# A nanobody against a CheX-like protein from Sulfurimonas

The target is a chemotaxis phosphatase CheX-like domain-containing protein from Sulfurimonas.

Target sequence: MMIENIENAAKNFCIHQLGIECQKRKNYKNEKKFIASIDIIVNNGDKYRVFIAANKAFIQGIATLFLEEEKSDMETLQDMTLESANLIVGSAKVIAEESENPYEIGTPFFESIAPFDINYDTMVTLANDTKELIIAVKRLDA

Starting nanobody, numbered sequentially along the chain: QVQLVESGGGLVQAGGSLRLSCAASGSILGDYLNGWYRQAPGKQRELVAAILISGRTKYADSVKGRFTLSRDNAKNTVYLQMNSLKPEDTAVYYCNVVSPERYWGQGTQVTVSS

This is the structural model for those sequences.
Amino acid sequence: MMIENIENAAKNFCIHQLGIECQKRKNYKNEKKFIASIDIIVNNGDKYRVFIAANKAFIQGIATLFLEEEKSDMETLQDMTLESANLIVGSAKVIAEESENPYEIGTPFFESIAPFDINYDTMVTLANDTKELIIAVKRLDA
Amino acid sequence: QVQLVESGGGLVQAGGSLRLSCAASGSILGDYLNGWYRQAPGKQRELVAAILISGRTKYADSVKGRFTLSRDNAKNTVYLQMNSLKPEDTAVYYCNVVSPERYWGQGTQVTVSS
Repeated sequence: MMIENIENAAKNFCIHQLGIECQKRKNYKNEKKFIASIDIIVNNGDKYRVFIAANKAFIQGIATLFLEEEKSDMETLQDMTLESANLIVGSAKVIAEESENPYEIGTPFFESIAPFDINYDTMVTLANDTKELIIAVKRLDA
Repeated sequence: QVQLVESGGGLVQAGGSLRLSCAASGSILGDYLNGWYRQAPGKQRELVAAILISGRTKYADSVKGRFTLSRDNAKNTVYLQMNSLKPEDTAVYYCNVVSPERYWGQGTQVTVSS
């Protein structure tokens, strides 16, 4: 349920803002990803960590959209990774509120630039051409 | 739901200065990317200045050195100080924030006479 809302929010962002159709994939490329996380707290107290991991091409697309830059420096791409977490997970929160399943989201945190190697409970990979986005959710123990 | 209120536009002679303000409610500007865009008649909307989540600023080449973007977190307000204004700066100026969607103000007119 939670990951499905986040997947839908990411697909909406892809088509309506980036102008591309992001499609679900079974596998992801073993390449460096820009990785950010953002926490979700549900009304019942359950806590989840959402990881947004995207390759450089995806993150550069966001920088081009917002900053009109075709080639951004590393610090800018790190900022855009944080923004992608806000944007995608924040949009998913709006969907959840409309379905009477509200939750709160925290401040995004930049994790690393590395191949995706993070423990998760659920995961989805979205891609279009060279752009790739991984969404992973892990329940945190109380 | 974010609401943005822009102010500070007006008519000014070339070489003059204006300070635009954008006050936000429903979102904390310091947590998100935000900035200013402008649209002159018959032209596409273009980025003027942006402040990133880290606090770093970016400027369009056409305004670099003349415009300064700043943010006052206590007032949840972003400012665009515009100095050495030129007739080419005449446009409607829009405040923007991404939280979680892109929100725009209604715009404020800046007119620079020669």

Every structure and outcome here is a computed prediction, with no binding measurements behind it.

## CDR2 and the target's acidic helix

The first variant makes the binder replacements R56Y and V98A, and it ranks lower than the starting design. In CDR2, R56 forms salt bridges with target E75 and D79 and a hydrogen bond to T76; tyrosine trades these for a hydrogen bond to D73. In CDR3, V98 rests against target F66 and L87, whereas alanine reaches only F66. Either loss could matter, and the starting design stays.

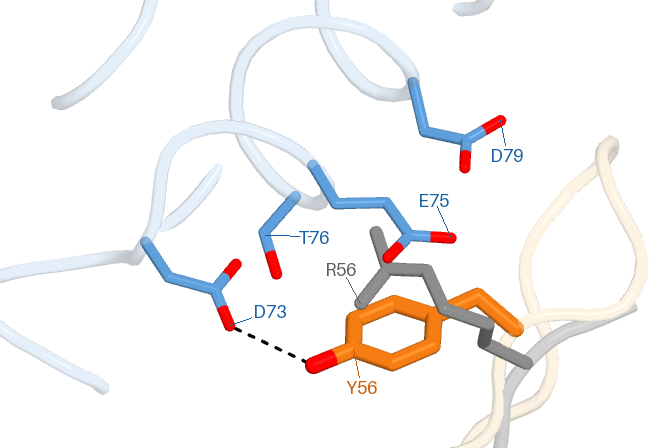
R56Y near target D73, E75, T76 and D79, with the old side chain gray, the new one orange and target residues blue. Here and below, any dashes link polar atoms that lie close in one sampled model; a bond that most other predictions lack is treated as absent in the text.

S54R with R102T is predicted to be beneficial. Serine 54 hydrogen-bonds to target D79, but the longer, positive arginine forms a salt bridge there, hydrogen-bonds to Q78 and lies along L82. That plausibly outweighs R56 losing its own bridge to D79 and CDR3 position 102 letting go of target F66. Both replacements are carried forward in the best design so far.

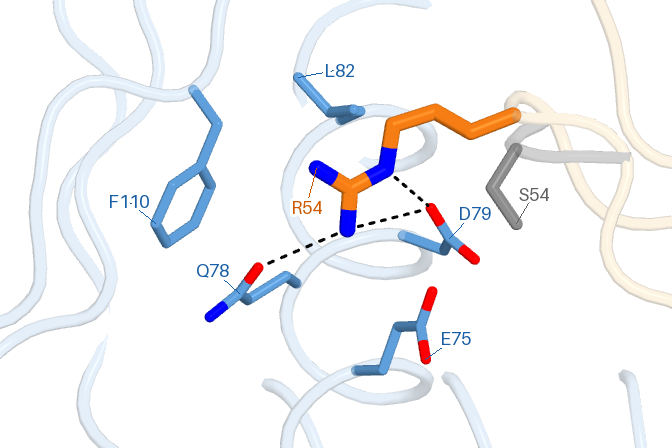
S54R beside target Q78, D79 and L82.

Combining R54E with T102H lowers the ranking. Glutamate still touches target D79 and L82, but loses the bond to Q78 and puts a negative charge beside D79, a likely source of repulsion. H102 only grazes target Q17 and F66, offering little in return.

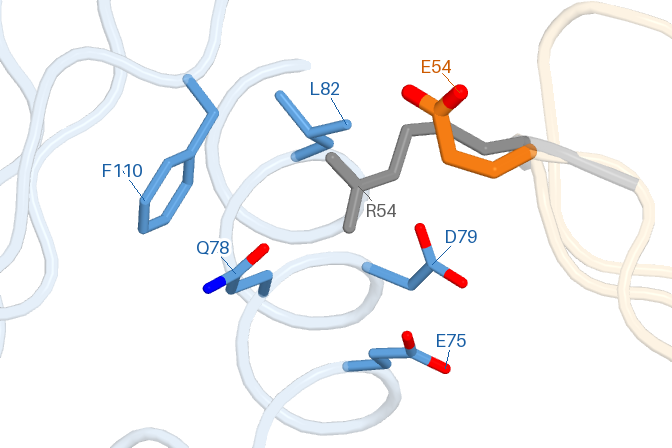
R54E with target Q78, D79 and L82.

A variant carrying L33N and R54Q is predicted to bind much more weakly. In CDR1, L33 makes a hydrophobic contact with target M80, while the polar asparagine meets E83 instead. Q54 stays against target L82 and has a backbone hydrogen bond with D79, but lacks the salt bridge and the bond to Q78. The two losses may compound.

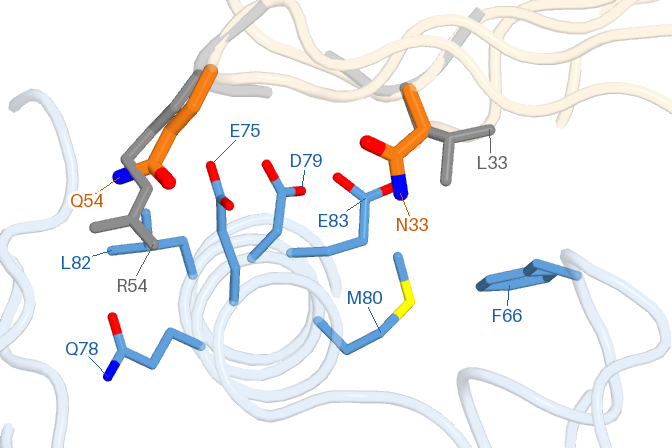
R54Q and L33N among target Q78, D79, M80, L82 and E83.

L52T with R56E is predicted to be neutral, so neither is kept. Threonine gives up leucine's contacts with target L67 and T76 but hydrogen-bonds to D79. Position 56 keeps its hydrogen bond to T76, yet exchanges salt bridges with D73 and E75 for like charges nearby. The contacts do not explain this tolerance, which warns against assuming that every salt bridge is essential.

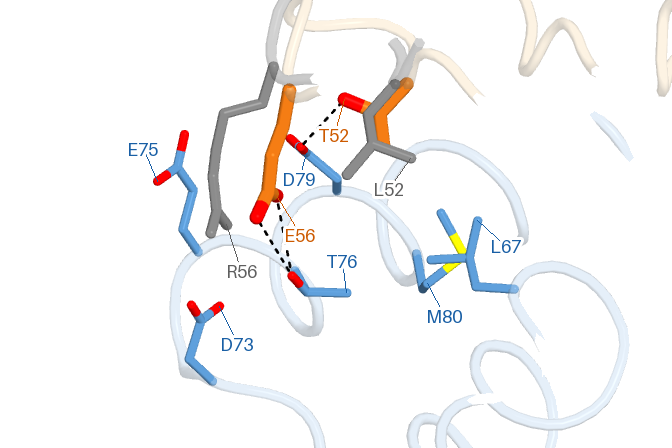
R56E and L52T near target L67, D73, E75, T76 and D79.

## Where CDR1 and CDR2 meet the target

The pair Y32F and L52I ranks below the best design so far. Without its hydroxyl, CDR1 residue 32 goes from resting against target N86 to just brushing N86 and L87. Isoleucine 52, which branches closer to the backbone than leucine, contacts target M80 in place of T76, and nearby R54 loses its bond to Q78. Even these conservative replacements seem to disturb the fit.

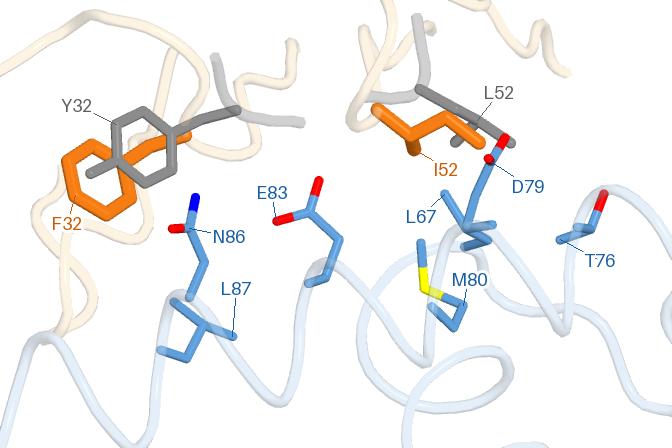
L52I and Y32F with target L67, T76, M80, N86 and L87.

D31N with P100V leaves the ranking essentially unchanged and is not carried forward. Asparagine 31 preserves the backbone hydrogen bond with target N86, so the aspartate's charge appears dispensable. In CDR3, valine keeps proline's contact with target G90 and adds S91, to no evident advantage.

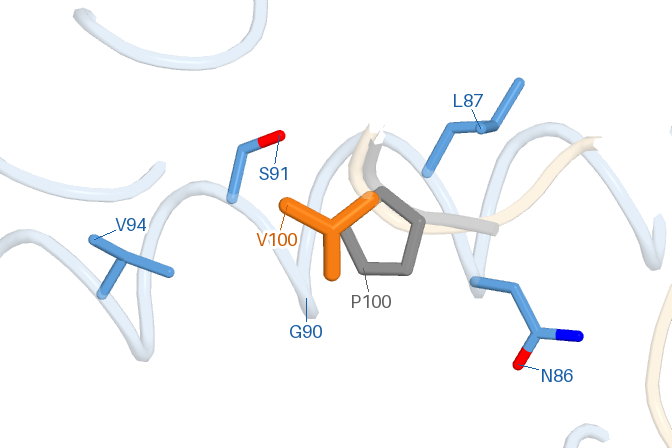
P100V beside target G90 and S91.

Together, I53R and K58T are predicted to be strongly deleterious. In CDR2, I53 sits against target D79 and L82, but arginine leaves both for P108. K58 spans target L67, E69 and T76, with a salt bridge to E69; the short threonine manages only a hydrogen bond to E69. R54 also loses its bond to Q78, so the cost probably reflects a broad loosening of CDR2.

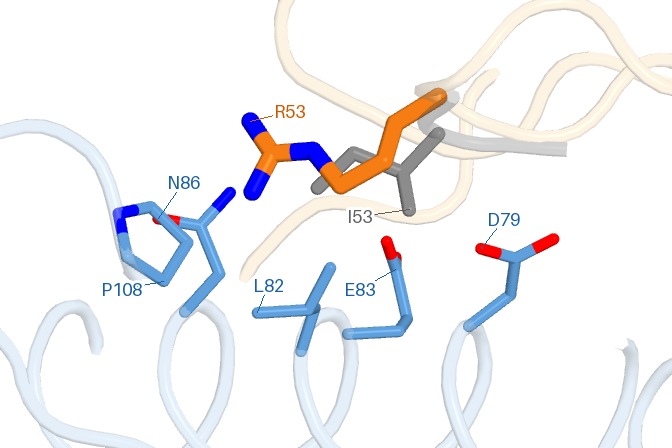
I53R near target D79, L82 and P108.

With A50R and V98D, the design ranks lower. Alanine 50 in CDR2 hardly reaches target L67, whereas arginine contacts F66 and L67 and forms a salt bridge with E83. Aspartate 98 loses target F66 and places a charge against hydrophobic L87. The binder also shifts, and CDR1 loses its contacts with target N86 and M80, which may outweigh the new bridge.

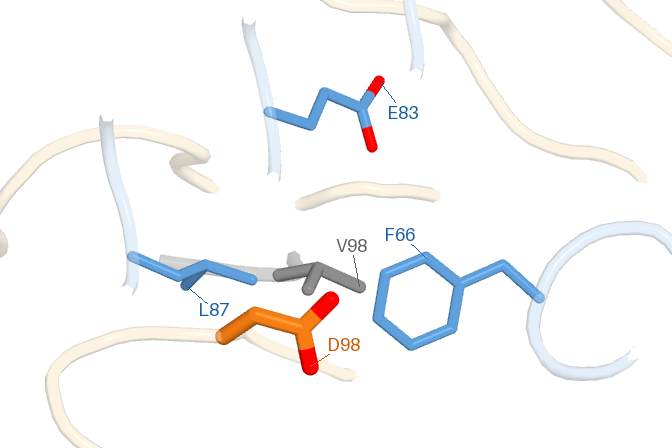
V98D among target F66, E83 and L87.

## CDR3 and the neighbouring loops

R54N plus P100S is predicted to weaken binding. Asparagine retains just a hydrogen bond to target D79 from arginine's wider network with Q78, D79 and L82. Serine 100 loses proline's contact with target G90 and only skims S91. Either replacement could be responsible.

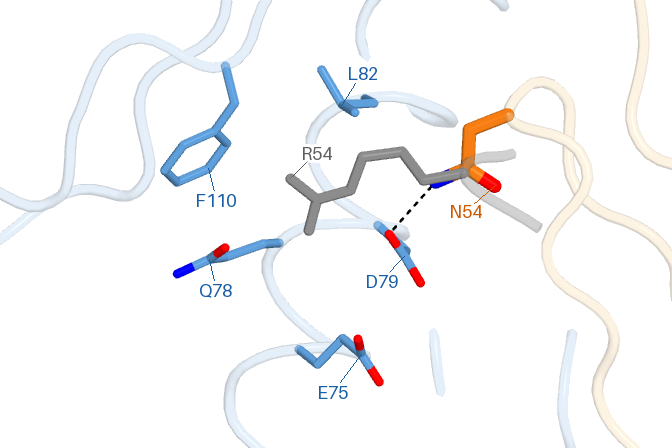
R54N with target Q78, D79 and L82.

Pairing P100S with T102Q raises the ranking, and this variant becomes the best design so far. Here S100 holds the contact with target G90. T102 has no lasting contact, but the longer glutamine reaches target F66 and hydrogen-bonds to Q17, a plausible source of the gain. Since P100S appears in both this variant and the previous one, R54N looks the likelier cause of that earlier decline.

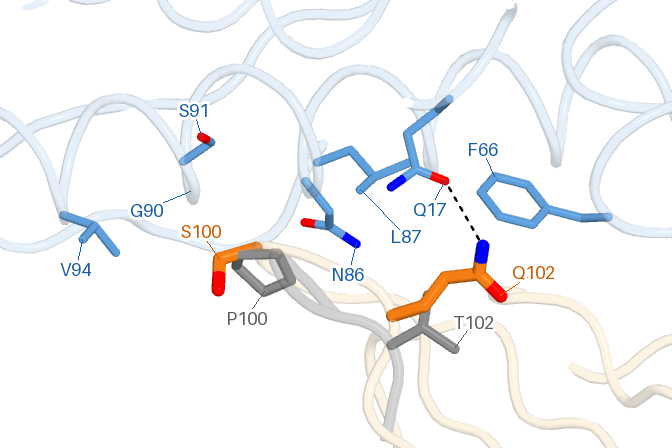
P100S and T102Q near target Q17, F66 and G90.

Y32P with I53F ranks far lower. Proline gives up tyrosine's contact with target N86, and neighbouring D31 loses its backbone hydrogen bond there, perhaps because proline constrains the loop. The larger F53 adds target E83 and N86 to isoleucine's contacts, so touching more residues does not ensure a better design.

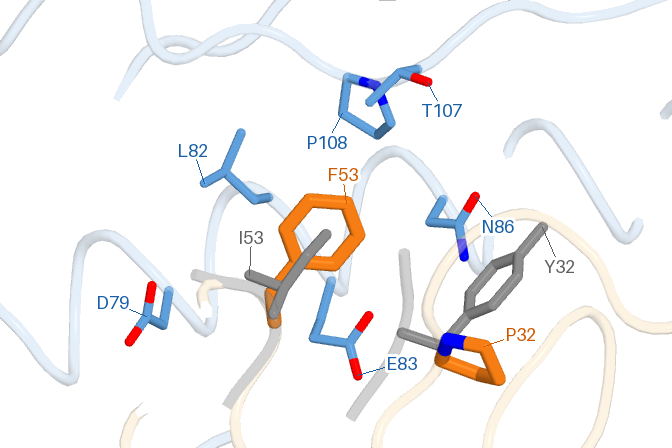
I53F and Y32P with target D79, L82, E83, N86 and P108.

Introducing V98G and S100W is predicted to be deleterious. Valine contacts target F66, E83 and L87, while glycine, with no side chain, scarcely meets the last two. Tryptophan extends the contact with target G90 to L87 and S91, but that apparently cannot make up for the missing valine, and its bulk may carry a cost too.

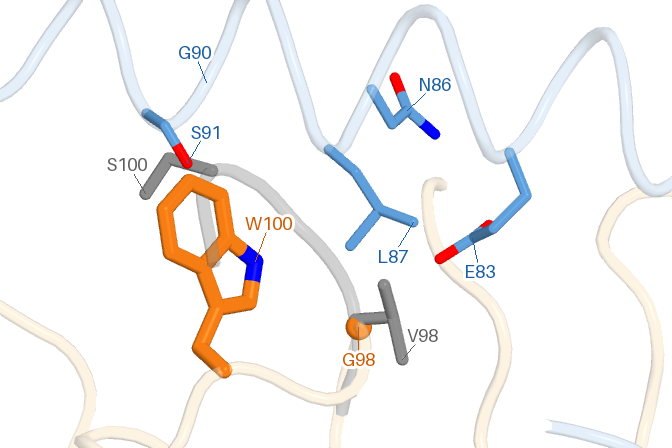
S100W and V98G near target E83, L87, G90 and S91, with the old binder laid onto the new pose.

The variant with S99E and S100D is predicted to bind more tightly and takes over as the best design so far. Position 99 remains only lightly in touch with target E83, N86 and L87. D100 keeps target G90 and also reaches V94. Neither acid forms a salt bridge, so the contacts explain little of the gain, and the two replacements cannot be credited separately.

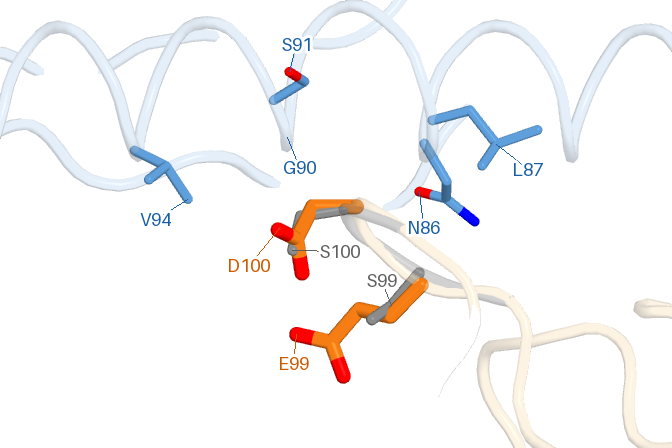
S100D and S99E beside target N86, L87, G90 and V94.

## The loops around target D79

D31F with L52F drops far down the ranking. F31 has no stable contact, losing aspartate's backbone hydrogen bond with target N86. F52 trades target T76 for M80 and E83, while R54 loses its bond to Q78 and R56 its bridge to D73. The aromatic ring at 52 may be crowding CDR2 out of position.

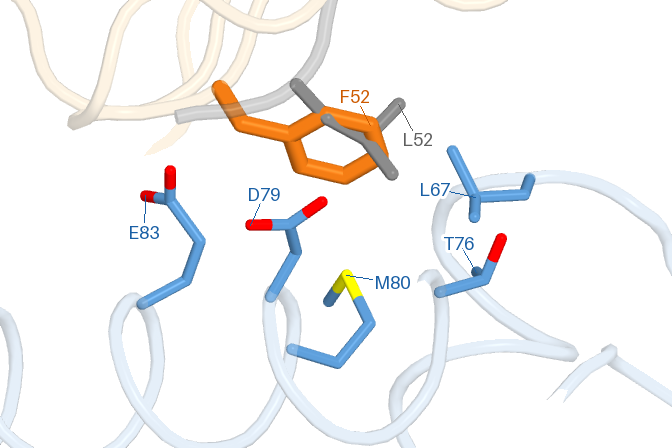
L52F among target L67, T76, D79, M80 and E83.

For R54K with Q102H, much weaker binding is predicted. Lysine keeps the positive charge and touches target D79, but loses the salt bridge, the bond to Q78 and the contact with L82. H102 keeps glutamine's contact with target F66 and hydrogen-bonds to Q17. This points toward position 54, where arginine's broad guanidinium group may matter beyond its charge, although a cost from histidine cannot be excluded.

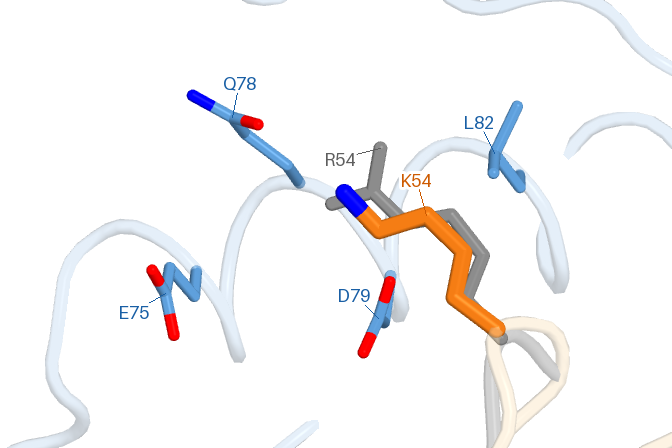
R54K with target Q78, D79 and L82.

## What this target wants from a binder

The best design overall carries S54R, S99E, P100D and R102Q. It ranks far higher than the starting design, and its interface is predicted with confidence.

Final sequence: QVQLVESGGGLVQAGGSLRLSCAASGSILGDYLNGWYRQAPGKQRELVAAILIRGRTKYADSVKGRFTLSRDNAKNTVYLQMNSLKPEDTAVYYCNVVEDEQYWGQGTQVTVSS

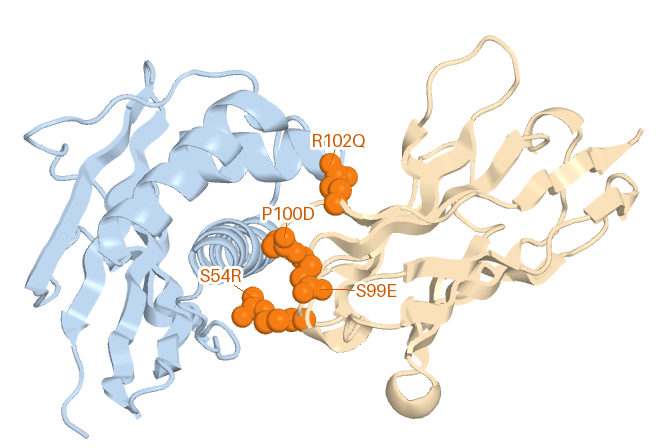
The whole final complex, with the target pale blue, the binder pale orange and side chains that differ from the start as orange spheres.

Because replacements come in pairs, preferences at single positions are inferences. The predictions favor arginine at binder position 54, engaging target Q78, D79 and L82; every variant that replaces it ranks lower. They also favor keeping binder K58 against target E69 and T76, while the charge of R56 seems less critical.

Around these polar contacts, the predictions favor medium-sized hydrophobic side chains on the binder: L33 against target M80, L52 against L67, I53 against L82, and V98 against F66 and L87. Binder D31 and Y32 hold target N86, and framework residues Y37 and L47 meet target F66 to E68, though those two are never varied. In CDR3, the favored combination is E99, D100 near target G90 and V94, and Q102 reaching target F66.

The changes to avoid, judging by the predictions, are bulky side chains at binder positions 52 and 53, a smaller or charged residue at 98, a polar one at 33, and CDR1 replacements that loosen the hold on target N86.